Scientist: A tryptophan stands out in a loop of our target, the bacterial electron carrier cytochrome c-551. The binder is an antibody Fv.

Target: MKTLLFTTALATLISTIPALAGSDLATSKKCMECHAVDKEVKGPSFKAIAKLYKGTDKAEARMADKIRKGGAEHWGQNAMPSAEARGVKISDAEAKKLAQWVLTH

Starting design: VH: EVQLVESGGGVVQPGGSLRLSCAASGFVSSFSAMHWVRQAPGKGLEWVSVINGASGKTYYADSVKGRFSISRDDSKNSLYLQMNSLRTEDTALYYCAKEMMFDTLDDEPGVYALDVWGQGTTVTVSS VL: QSVLTQPPSASGTPGQRVTISCSGSSSNFGRLAINWYQQLPGTAPKLLIYSNKIRESGVPDRFSGSKSGTSASLAISGLQSEDEADYYCAAFDSSPSYVFGGGTKLTVL

The two are predicted to dock like this:
């Protein structure tokens, strides 16, 4: 008579957590110092980034790589600096979560 | 809310000098590449110059190289074009324009779109 | 040192689809991101399309851009009288230089 443990409610709670973690992760990694959702700050908006990357082959992996290693130069120096150059530690798993979150915009 | 306002145009004789200004509001202009583009009366658009955002590197069209100098004053959020040794073919409406900030994909061409323009200031070079 | 070539004029009647071409000198055109600008009479240019096909915010979806080989196109479907304007293609070439096409005057008949 110990079949009263229902796992169904727990599965629904897990499905909502990743979206909140993405936004919280972006805040903890100081992404909003250079980016905003709808407008330029020091870099493009998240909507502009997502718009560019949609339909791009391996978009998530390419964006995750840029989040850690930085972007290419533009008219000399106007590239996104690497996480290391910004003094922020971002693991491969964290970069993937951030990329997934950016692509939802 | 993002605006660019040019000023400093006027009438000068050939060989003269003029300094154009562009006041930016609603964004930090030193974070963007900023351009001058001109349009002679009845003619098309001609790119003149750019100053890159963070690096401050400058580039010029061949037609103005050595005569024009682009600069900025970050404390005033302003862009300038110093024009020396002016010629009659420099007669134009001069626009200030902001380049869109854009993430460059690996192995993809960069996007250099001018998303905000001023209304222009007129330069007339005539004797 | 790229050159972007556009027809000097184009025309159509209300409701028609019109295309404006932009072709490059051969060498690097395939690597260029083509941007399109509209200049209404007596006004500053306005960005319509960037990166070959992406519409700027607020631009109606009847404007579209495409690029193939050494040619790019701006298409305007459901032509309206307020579309009467000059249209410019533009690109950065790595020489480095920003380059505008010669412009196309669109007349709505």
């Amino acid at each position: 008579m110990k079949t009263l443990l229902f796992t169904t409610a727990l599965a629904t709670l897990i499905s909502t957590i990743p979206a909140l973690a993405g936004s919280d992760l972006a805040t903890s990694k100081k992404c909003m110092e250079c980016h905003a959702v709808d407008k330029e700050v020091k870099g493009p908006s998240f909507k502009a980034i997502a718009k560019l990357y949609k339909g791009t082959d391996k978009a998530e992996a390419r964006m995750a790589d840029k989040i850690r290693k930085g972007g290419a130069e533009h008219w000399g120096q106007n590239a996104m600096p690497s996480a290391e150059a910004r003094g922020v530690k971002i693991s491969d798993a964290e970069a993937k979560k951030l990329a997934q979150w950016v692509l939802t915009h | 809310e993002v605006q660019l306002v040019e000023s400093g145009g006027g009438v000068v004789q050939p060989g003269g000098s003029l300094r154009l200004s562009c006041a930016a509001s609603g964004f930090v202009s030193s974070f963007s590449a900023m351009h001058w583009v001109r349009q002679a009366p009845g003619k098309g658009l001609e790119w003149v110059s750019v100053i890159n955002g963070a690096s401050g590197k400058t580039y010029y069209a061949d037609s103005v190289k050595g005569r024009f100098s682009i600069s900025r004053d970050d404390s005033k959020n302003s862009l300038y074009l110093q024009m020396n040794s002016l010629r009659t073919e420099d007669t134009a409406l001069y626009y200030c324009a902001k380049e869109m900030m854009f993430d460059t994909l690996d192995d993809e061409p960069g996007v250099y779109a001018l998303d905000v323009w001023g209304q222009g200031t007129t330069v007339t070079v005539s004797s | 040192q790229s050159v972007l070539t556009q027809p000097p004029s184009a025309s159509g009647t209300p409701g028609q689809r019109v295309t404006i071409s932009c072709s490059g000198s051969s060498s690097n055109f395939g690597r260029l991101a083509i941007n399109w600008y509209q200049q209404l009479p007596g006004t500053a240019p306005k960005l319509l399309i960037y990166s070959n096909k992406i519409r700027e915010s607020g631009v109606p979806d009847r404007f579209s851009g495409s690029k193939s080989g050494t040619s790019a196109s701006l298409a305007i479907s459901g032509l309206q009288s307020e579309d009467e304007a000059d249209y410019y293609c533009a690109a950065f070439d790595s020489s480095p230089s920003y380059v505008f096409g010669g412009g196309t005057k669109l007349t709505v008949l």

How do they meet?

Colleague: Every structure and binding outcome here is computed, with nothing measured. Numbering is sequential along each chain; binder residues are marked VH or VL, and unmarked ones are the target's. That tryptophan, Trp75, touches both antibody chains. VH CDR3 also reaches the Glu40 loop and helical Leu52, Tyr53 and Lys66.

Scientist: Label the VH S55G plus Y112K candidate a gain, loss or neutral.

Colleague: A predicted loss, with no reliable pose. VH Ser55 lies against Gln77, and VH Tyr112 against His74 and Trp75. Lysine may replace that ring poorly, though either change could be responsible.

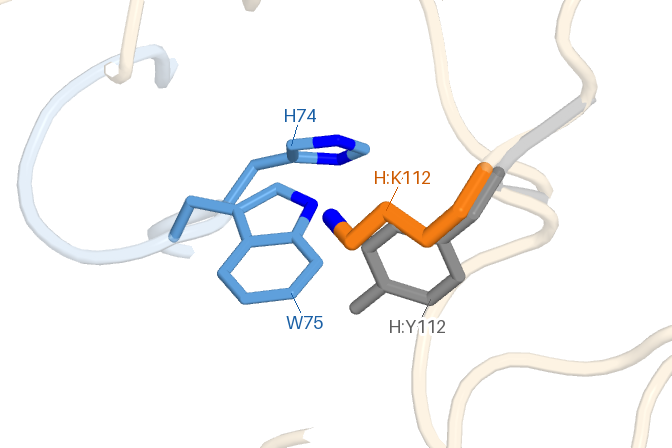
VH Y112K overlaid on the earlier pose near His74 and Trp75, with the old side chain gray, the new orange and target residues blue. Throughout, dashed lines are the polar contacts of just the one model drawn; a bond that most other predictions lack is treated as absent in the text.

Scientist: Is VH S55H with D103G favourable or unfavourable?

Colleague: Favourable in the prediction, making this the working design. In CDR2, VH His55 keeps the Gln77 contact. VH Gly103 gives up a salt bridge to Lys66, while neighbouring VH Phe102 gains a backbone hydrogen bond to His74. Glycine may let the loop settle differently, but its effect isn't isolated.

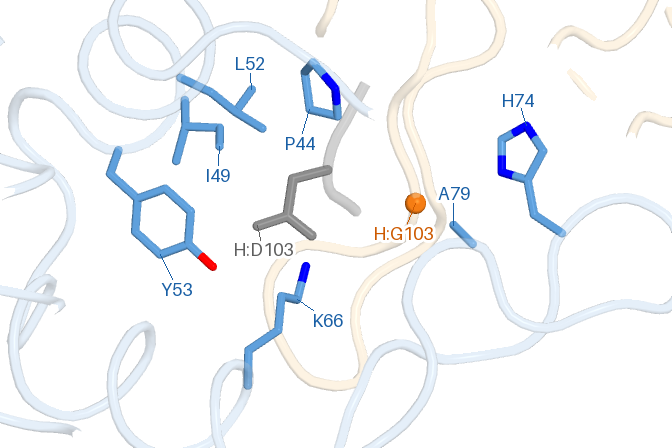
VH D103G near Lys66, His74 and Ala79.

Scientist: Does VH E99Y with Y112N bind more or less avidly than the working design?

Colleague: Far less avidly, by prediction, and its placement is uncertain. It removes the VH Glu99 side chain that hydrogen-bonds to His74 and Trp75, along with the VH Tyr112 ring, probably undermining the hold on that loop.

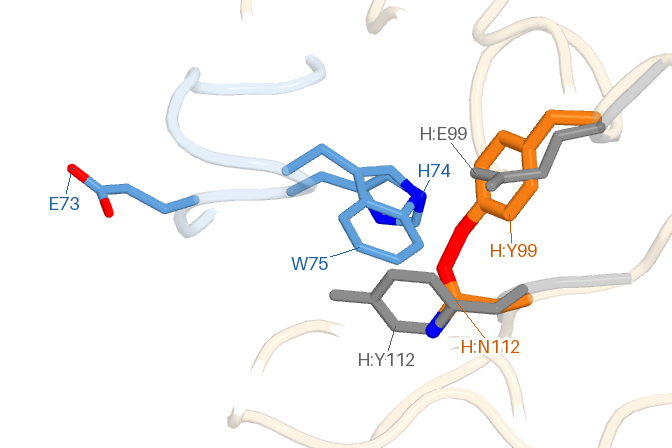
VH E99Y and Y112N overlaid near His74 and Trp75.

Scientist: Does VH L105E bring stronger binding?

Colleague: No, predicted binding weakens, and no dependable pose emerges. The leucine starts out against Leu52 and Tyr53, a nonpolar surface that probably compensates a carboxylate poorly for shedding water.

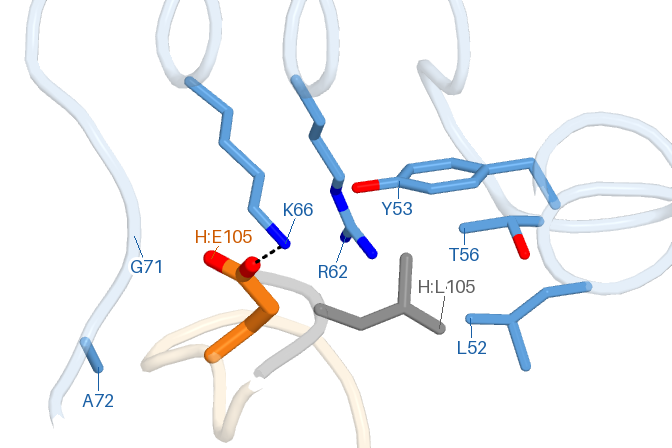
VH L105E near Leu52, Tyr53 and Arg62.

Scientist: Is VH Y59V an upgrade?

Colleague: Yes, a predicted upgrade, and it stays. The smaller CDR2 side chain still meets Trp75, and VH Leu105 gains Arg62. However, VH Asn52 and VH Glu99 lose hydrogen bonds to Trp75, and VH Phe102 leaves Pro44, so the contacts don't readily explain the improvement.

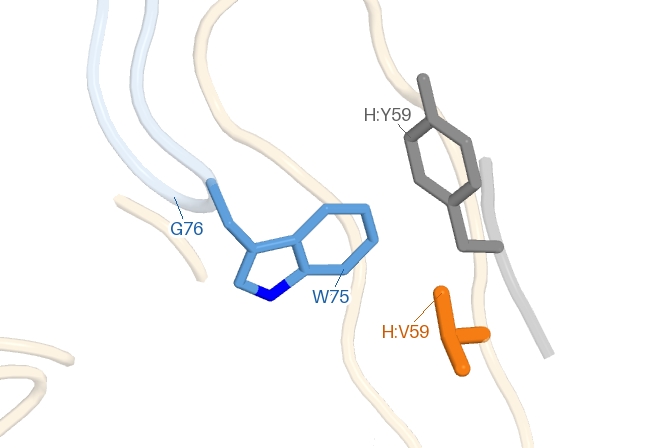
VH Y59V beside Trp75 and Gly76.

Scientist: Gain, loss or neutral for VH A54G with G103W?

Colleague: A computed gain; both carry forward. VH Trp103 keeps glycine's backbone hydrogen bond to Tyr53 and nestles among His35, Pro44, Ile49, Met63, Lys66, Ile67 and Met80. Filling this largely hydrophobic pocket with an indole plausibly helps. VH Gly54 loses alanine's Asn78 contact while nearby VH Asn52 gains hydrogen bonds, so the credit may be shared.

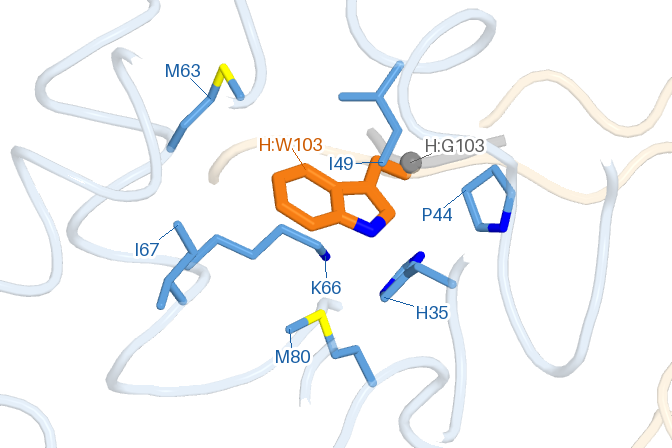
VH G103W among His35, Pro44, Ile49, Met63 and Met80.

Scientist: State whether combining VH M100E, T104A, L105E and Y112S is favourable or unfavourable.

Colleague: Strongly unfavourable as modelled, without a trustworthy pose. It sacrifices VH Leu105, now against Tyr53, Arg62, Met63 and Lys66, and the VH Tyr112 ring beside Trp75. VH Glu100 might also repel Glu40, which the methionine grazes.

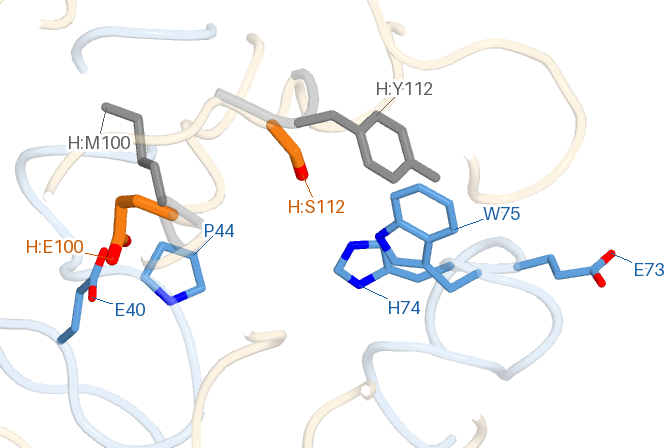
VH Y112S and M100E overlaid near Glu40, His74 and Trp75.

Scientist: Is binding more or less avid with VH T104L and L105P plus VL R55S and Y98K?

Colleague: Less avid, the prediction says. VH Leu104 and VL Ser55 preserve backbone bonds to Lys66 and Lys51, respectively. But VH Pro105 loses leucine's contacts with Met63 and Lys66 and its backbone bond to Tyr53, and VL Lys98 loses a faint Trp75 contact. Rigid proline, lacking an amide hydrogen, is one suspect.

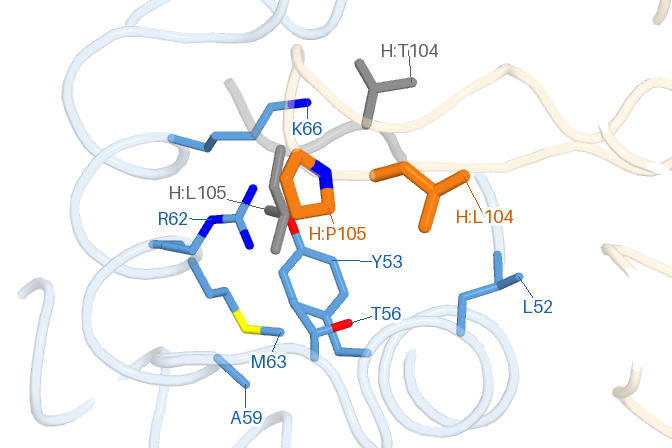
VH L105P and T104L near Leu52, Tyr53, Met63 and Lys66.

Scientist: Do VH E99M, T104L, D106G and V111T strengthen binding?

Colleague: Yes, stronger binding is predicted, and all join the working design. VH Met99 trades hydrogen bonds to His74 and Trp75 for packing against Gly76. VH Leu104 keeps the backbone bond to Lys66 and adds His74 contact. VH Gly106 loses an Arg62 salt bridge but removes a negative charge near Asp65, while VH Thr111 eases off Leu52. Added packing and less repulsion may outweigh the lost bonds.

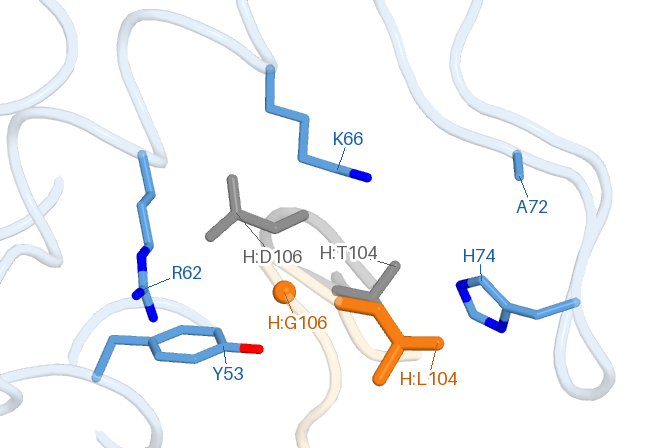
VH T104L and D106G near Arg62, Lys66 and His74.

Scientist: Is VH V50M with M101Y an upgrade?

Colleague: No, a large predicted downgrade, with no settled pose. VH Val50 touches Trp75, and VH Met101 lies along Glu40, Lys42, Gly43, Pro44 and Gln77. Larger replacements could crowd either spot.

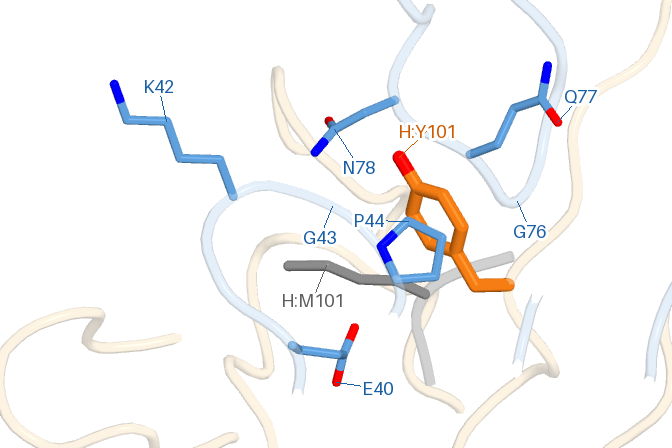
VH M101Y near Glu40, Pro44 and Gln77.

Scientist: Label VH F31T with VL P96L: gain, loss or neutral?

Colleague: A large computed loss. In CDR1, VH Phe31 rests on Lys42, whereas threonine only brushes Val41 and Gln77. VL Leu96 meets Trp75 more fully than proline does, but VH Asn52 and VH Phe102 lose hydrogen bonds to His74. Losing aromatic cover on the lysine may contribute.

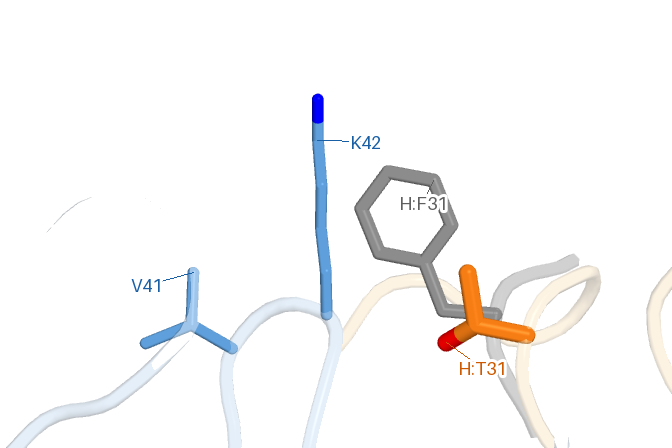
VH F31T beside Val41 and Lys42.

Scientist: Is VH Y112L with VL Y50R favourable or unfavourable?

Colleague: Very unfavourable in the prediction, which cannot place it reliably. Leucine removes the ring against Trp75, and the framework arginine puts positive charge where tyrosine skims Lys51. Either could hurt.

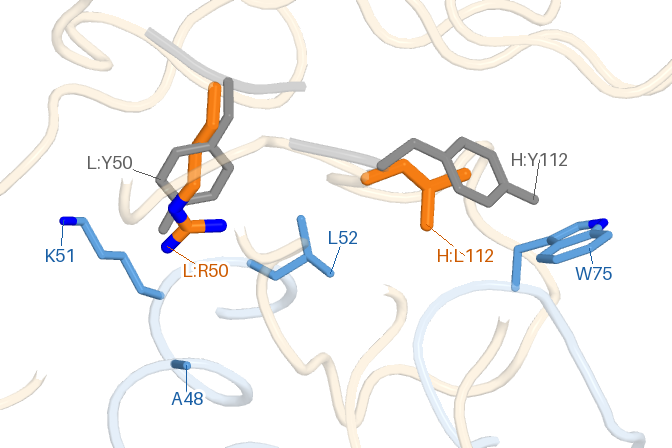
VH Y112L and VL Y50R overlaid near Lys51 and Trp75.

Scientist: Does the VH F102L plus T111D candidate bind more or less avidly?

Colleague: Much less avidly, as computed, with its pose unresolved. VH Phe102 spreads across His74, Trp75 and Gly76, which leucine may cover poorly. VH Asp111 could also bring charge beside nonpolar Leu52.

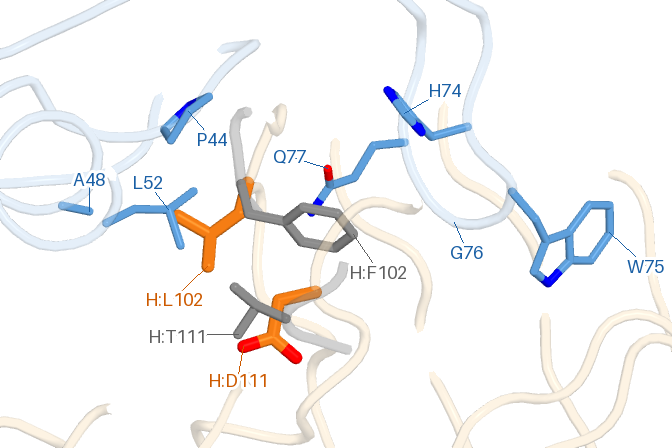
VH F102L and T111D near Leu52, His74 and Trp75.

Scientist: Do VH N52S, L105R and D115N with VL R55Y bring stronger binding?

Colleague: No, modelled binding weakens sharply, leaving no credible pose. Serine may not reach the His74 and Gly76 backbone as VH Asn52 does, and VH Arg105 would face positive Arg62 and Lys66. Neutralising VH Asp115 near Glu40 doesn't rescue the combination.

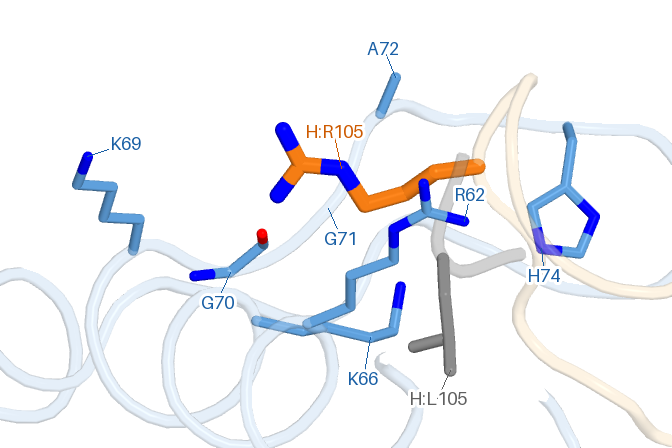
VH L105R overlaid near Arg62 and Lys66.

Scientist: Is VH D115G with VL E56L an upgrade?

Colleague: No, a steep predicted downgrade, without a clear pose. VH Asp115 sits near like-charged Glu40, and VL Glu56 hardly reaches Lys51, so these contacts don't explain it.

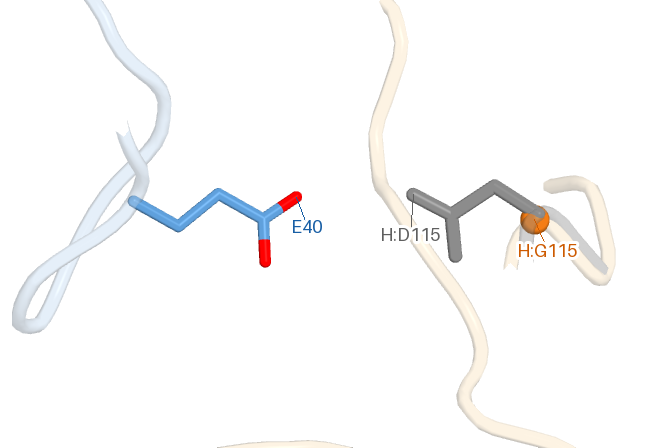
VH D115G overlaid near Glu40.

Scientist: Gain, loss or neutral for VH M101Y with VL R55K?

Colleague: A heavy predicted loss, with uncertain placement. VL Arg55 bonds to Lys51 through its backbone, which lysine could preserve. Both candidates carrying VH M101Y fare badly, suggesting that flexible methionine suits the Glu40 loop better, though neither isolates it.

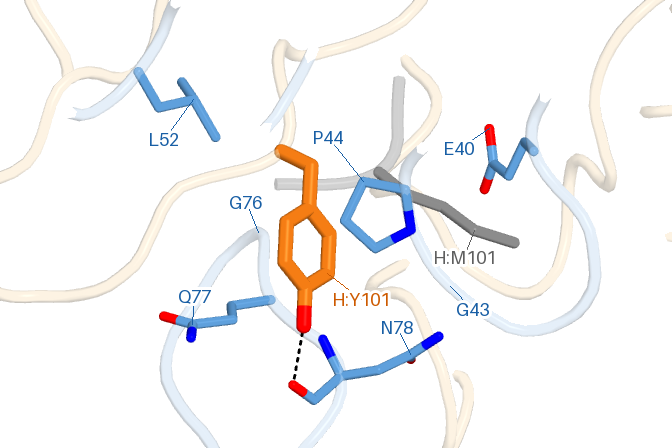
VH M101Y near Glu40, Gly43 and Pro44.

Scientist: State whether VH L105Q with VL S51V is favourable or unfavourable.

Colleague: Strongly unfavourable by prediction. VH Gln105 only grazes Tyr53, Arg62 and Lys66, where leucine packs, and VH Trp103 loses His35 and Pro44 while gaining His74. VL Val51, like serine, scarcely meets Leu52, so polar glutamine seems the likelier cause.

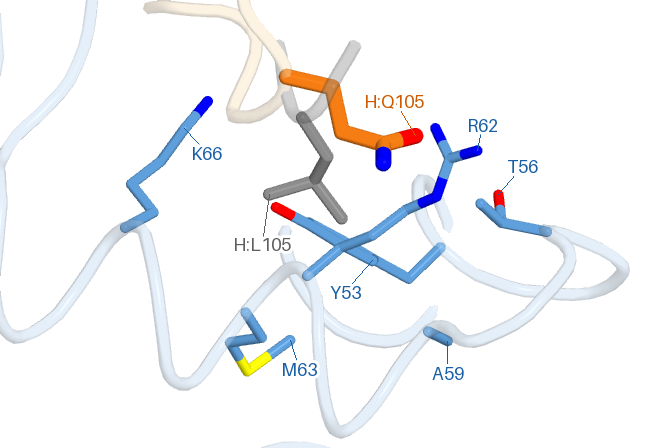
VH L105Q near Tyr53, Arg62, Met63 and Lys66.

Scientist: Which design comes out best?

Colleague: The one carrying VH A54G, S55H, Y59V, E99M, D103W, T104L, D106G and V111T, with VL unchanged. It is predicted to bind far better than the start, with a confidently modelled interface.

Final design: VH: EVQLVESGGGVVQPGGSLRLSCAASGFVSSFSAMHWVRQAPGKGLEWVSVINGGHGKTVYADSVKGRFSISRDDSKNSLYLQMNSLRTEDTALYYCAKMMMFWLLGDEPGTYALDVWGQGTTVTVSS VL: QSVLTQPPSASGTPGQRVTISCSGSSSNFGRLAINWYQQLPGTAPKLLIYSNKIRESGVPDRFSGSKSGTSASLAISGLQSEDEADYYCAAFDSSPSYVFGGGTKLTVL

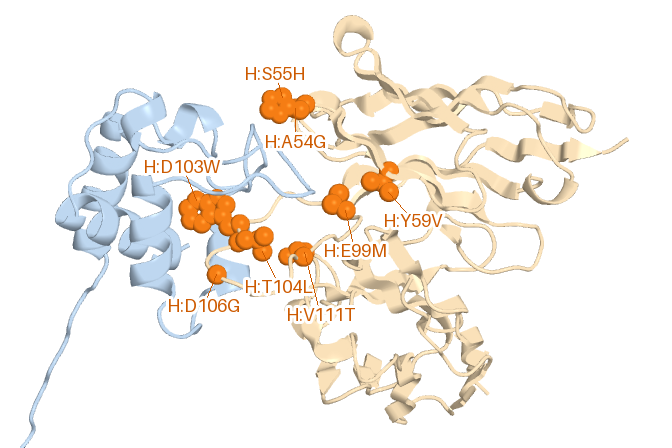
The final complex, with the target pale blue, the binder pale orange and changed side chains as orange spheres.

Scientist: What does this target want from a binder?

Colleague: The predictions favour a hydrophobic VH CDR3: flexible VH Met101 along the Glu40 loop, aromatic VH Phe102 across His74 to Gly76, bulky VH Trp103 in the pocket, VH Leu104 against His74 and VH Leu105 on the helices. Around Trp75, they favour aromatic VH Tyr112, compact VH Val50 and VH Val59, and hydrogen bonding from VH Asn52, while VH Phe31 covers Lys42.

They argue against charge, glutamine or proline at VH 105, tyrosine at VH 101, and removing the rings at VH 31, 102 or 112. Only VH Y59V and L105E appear alone, so the other preferences are inferred from combinations.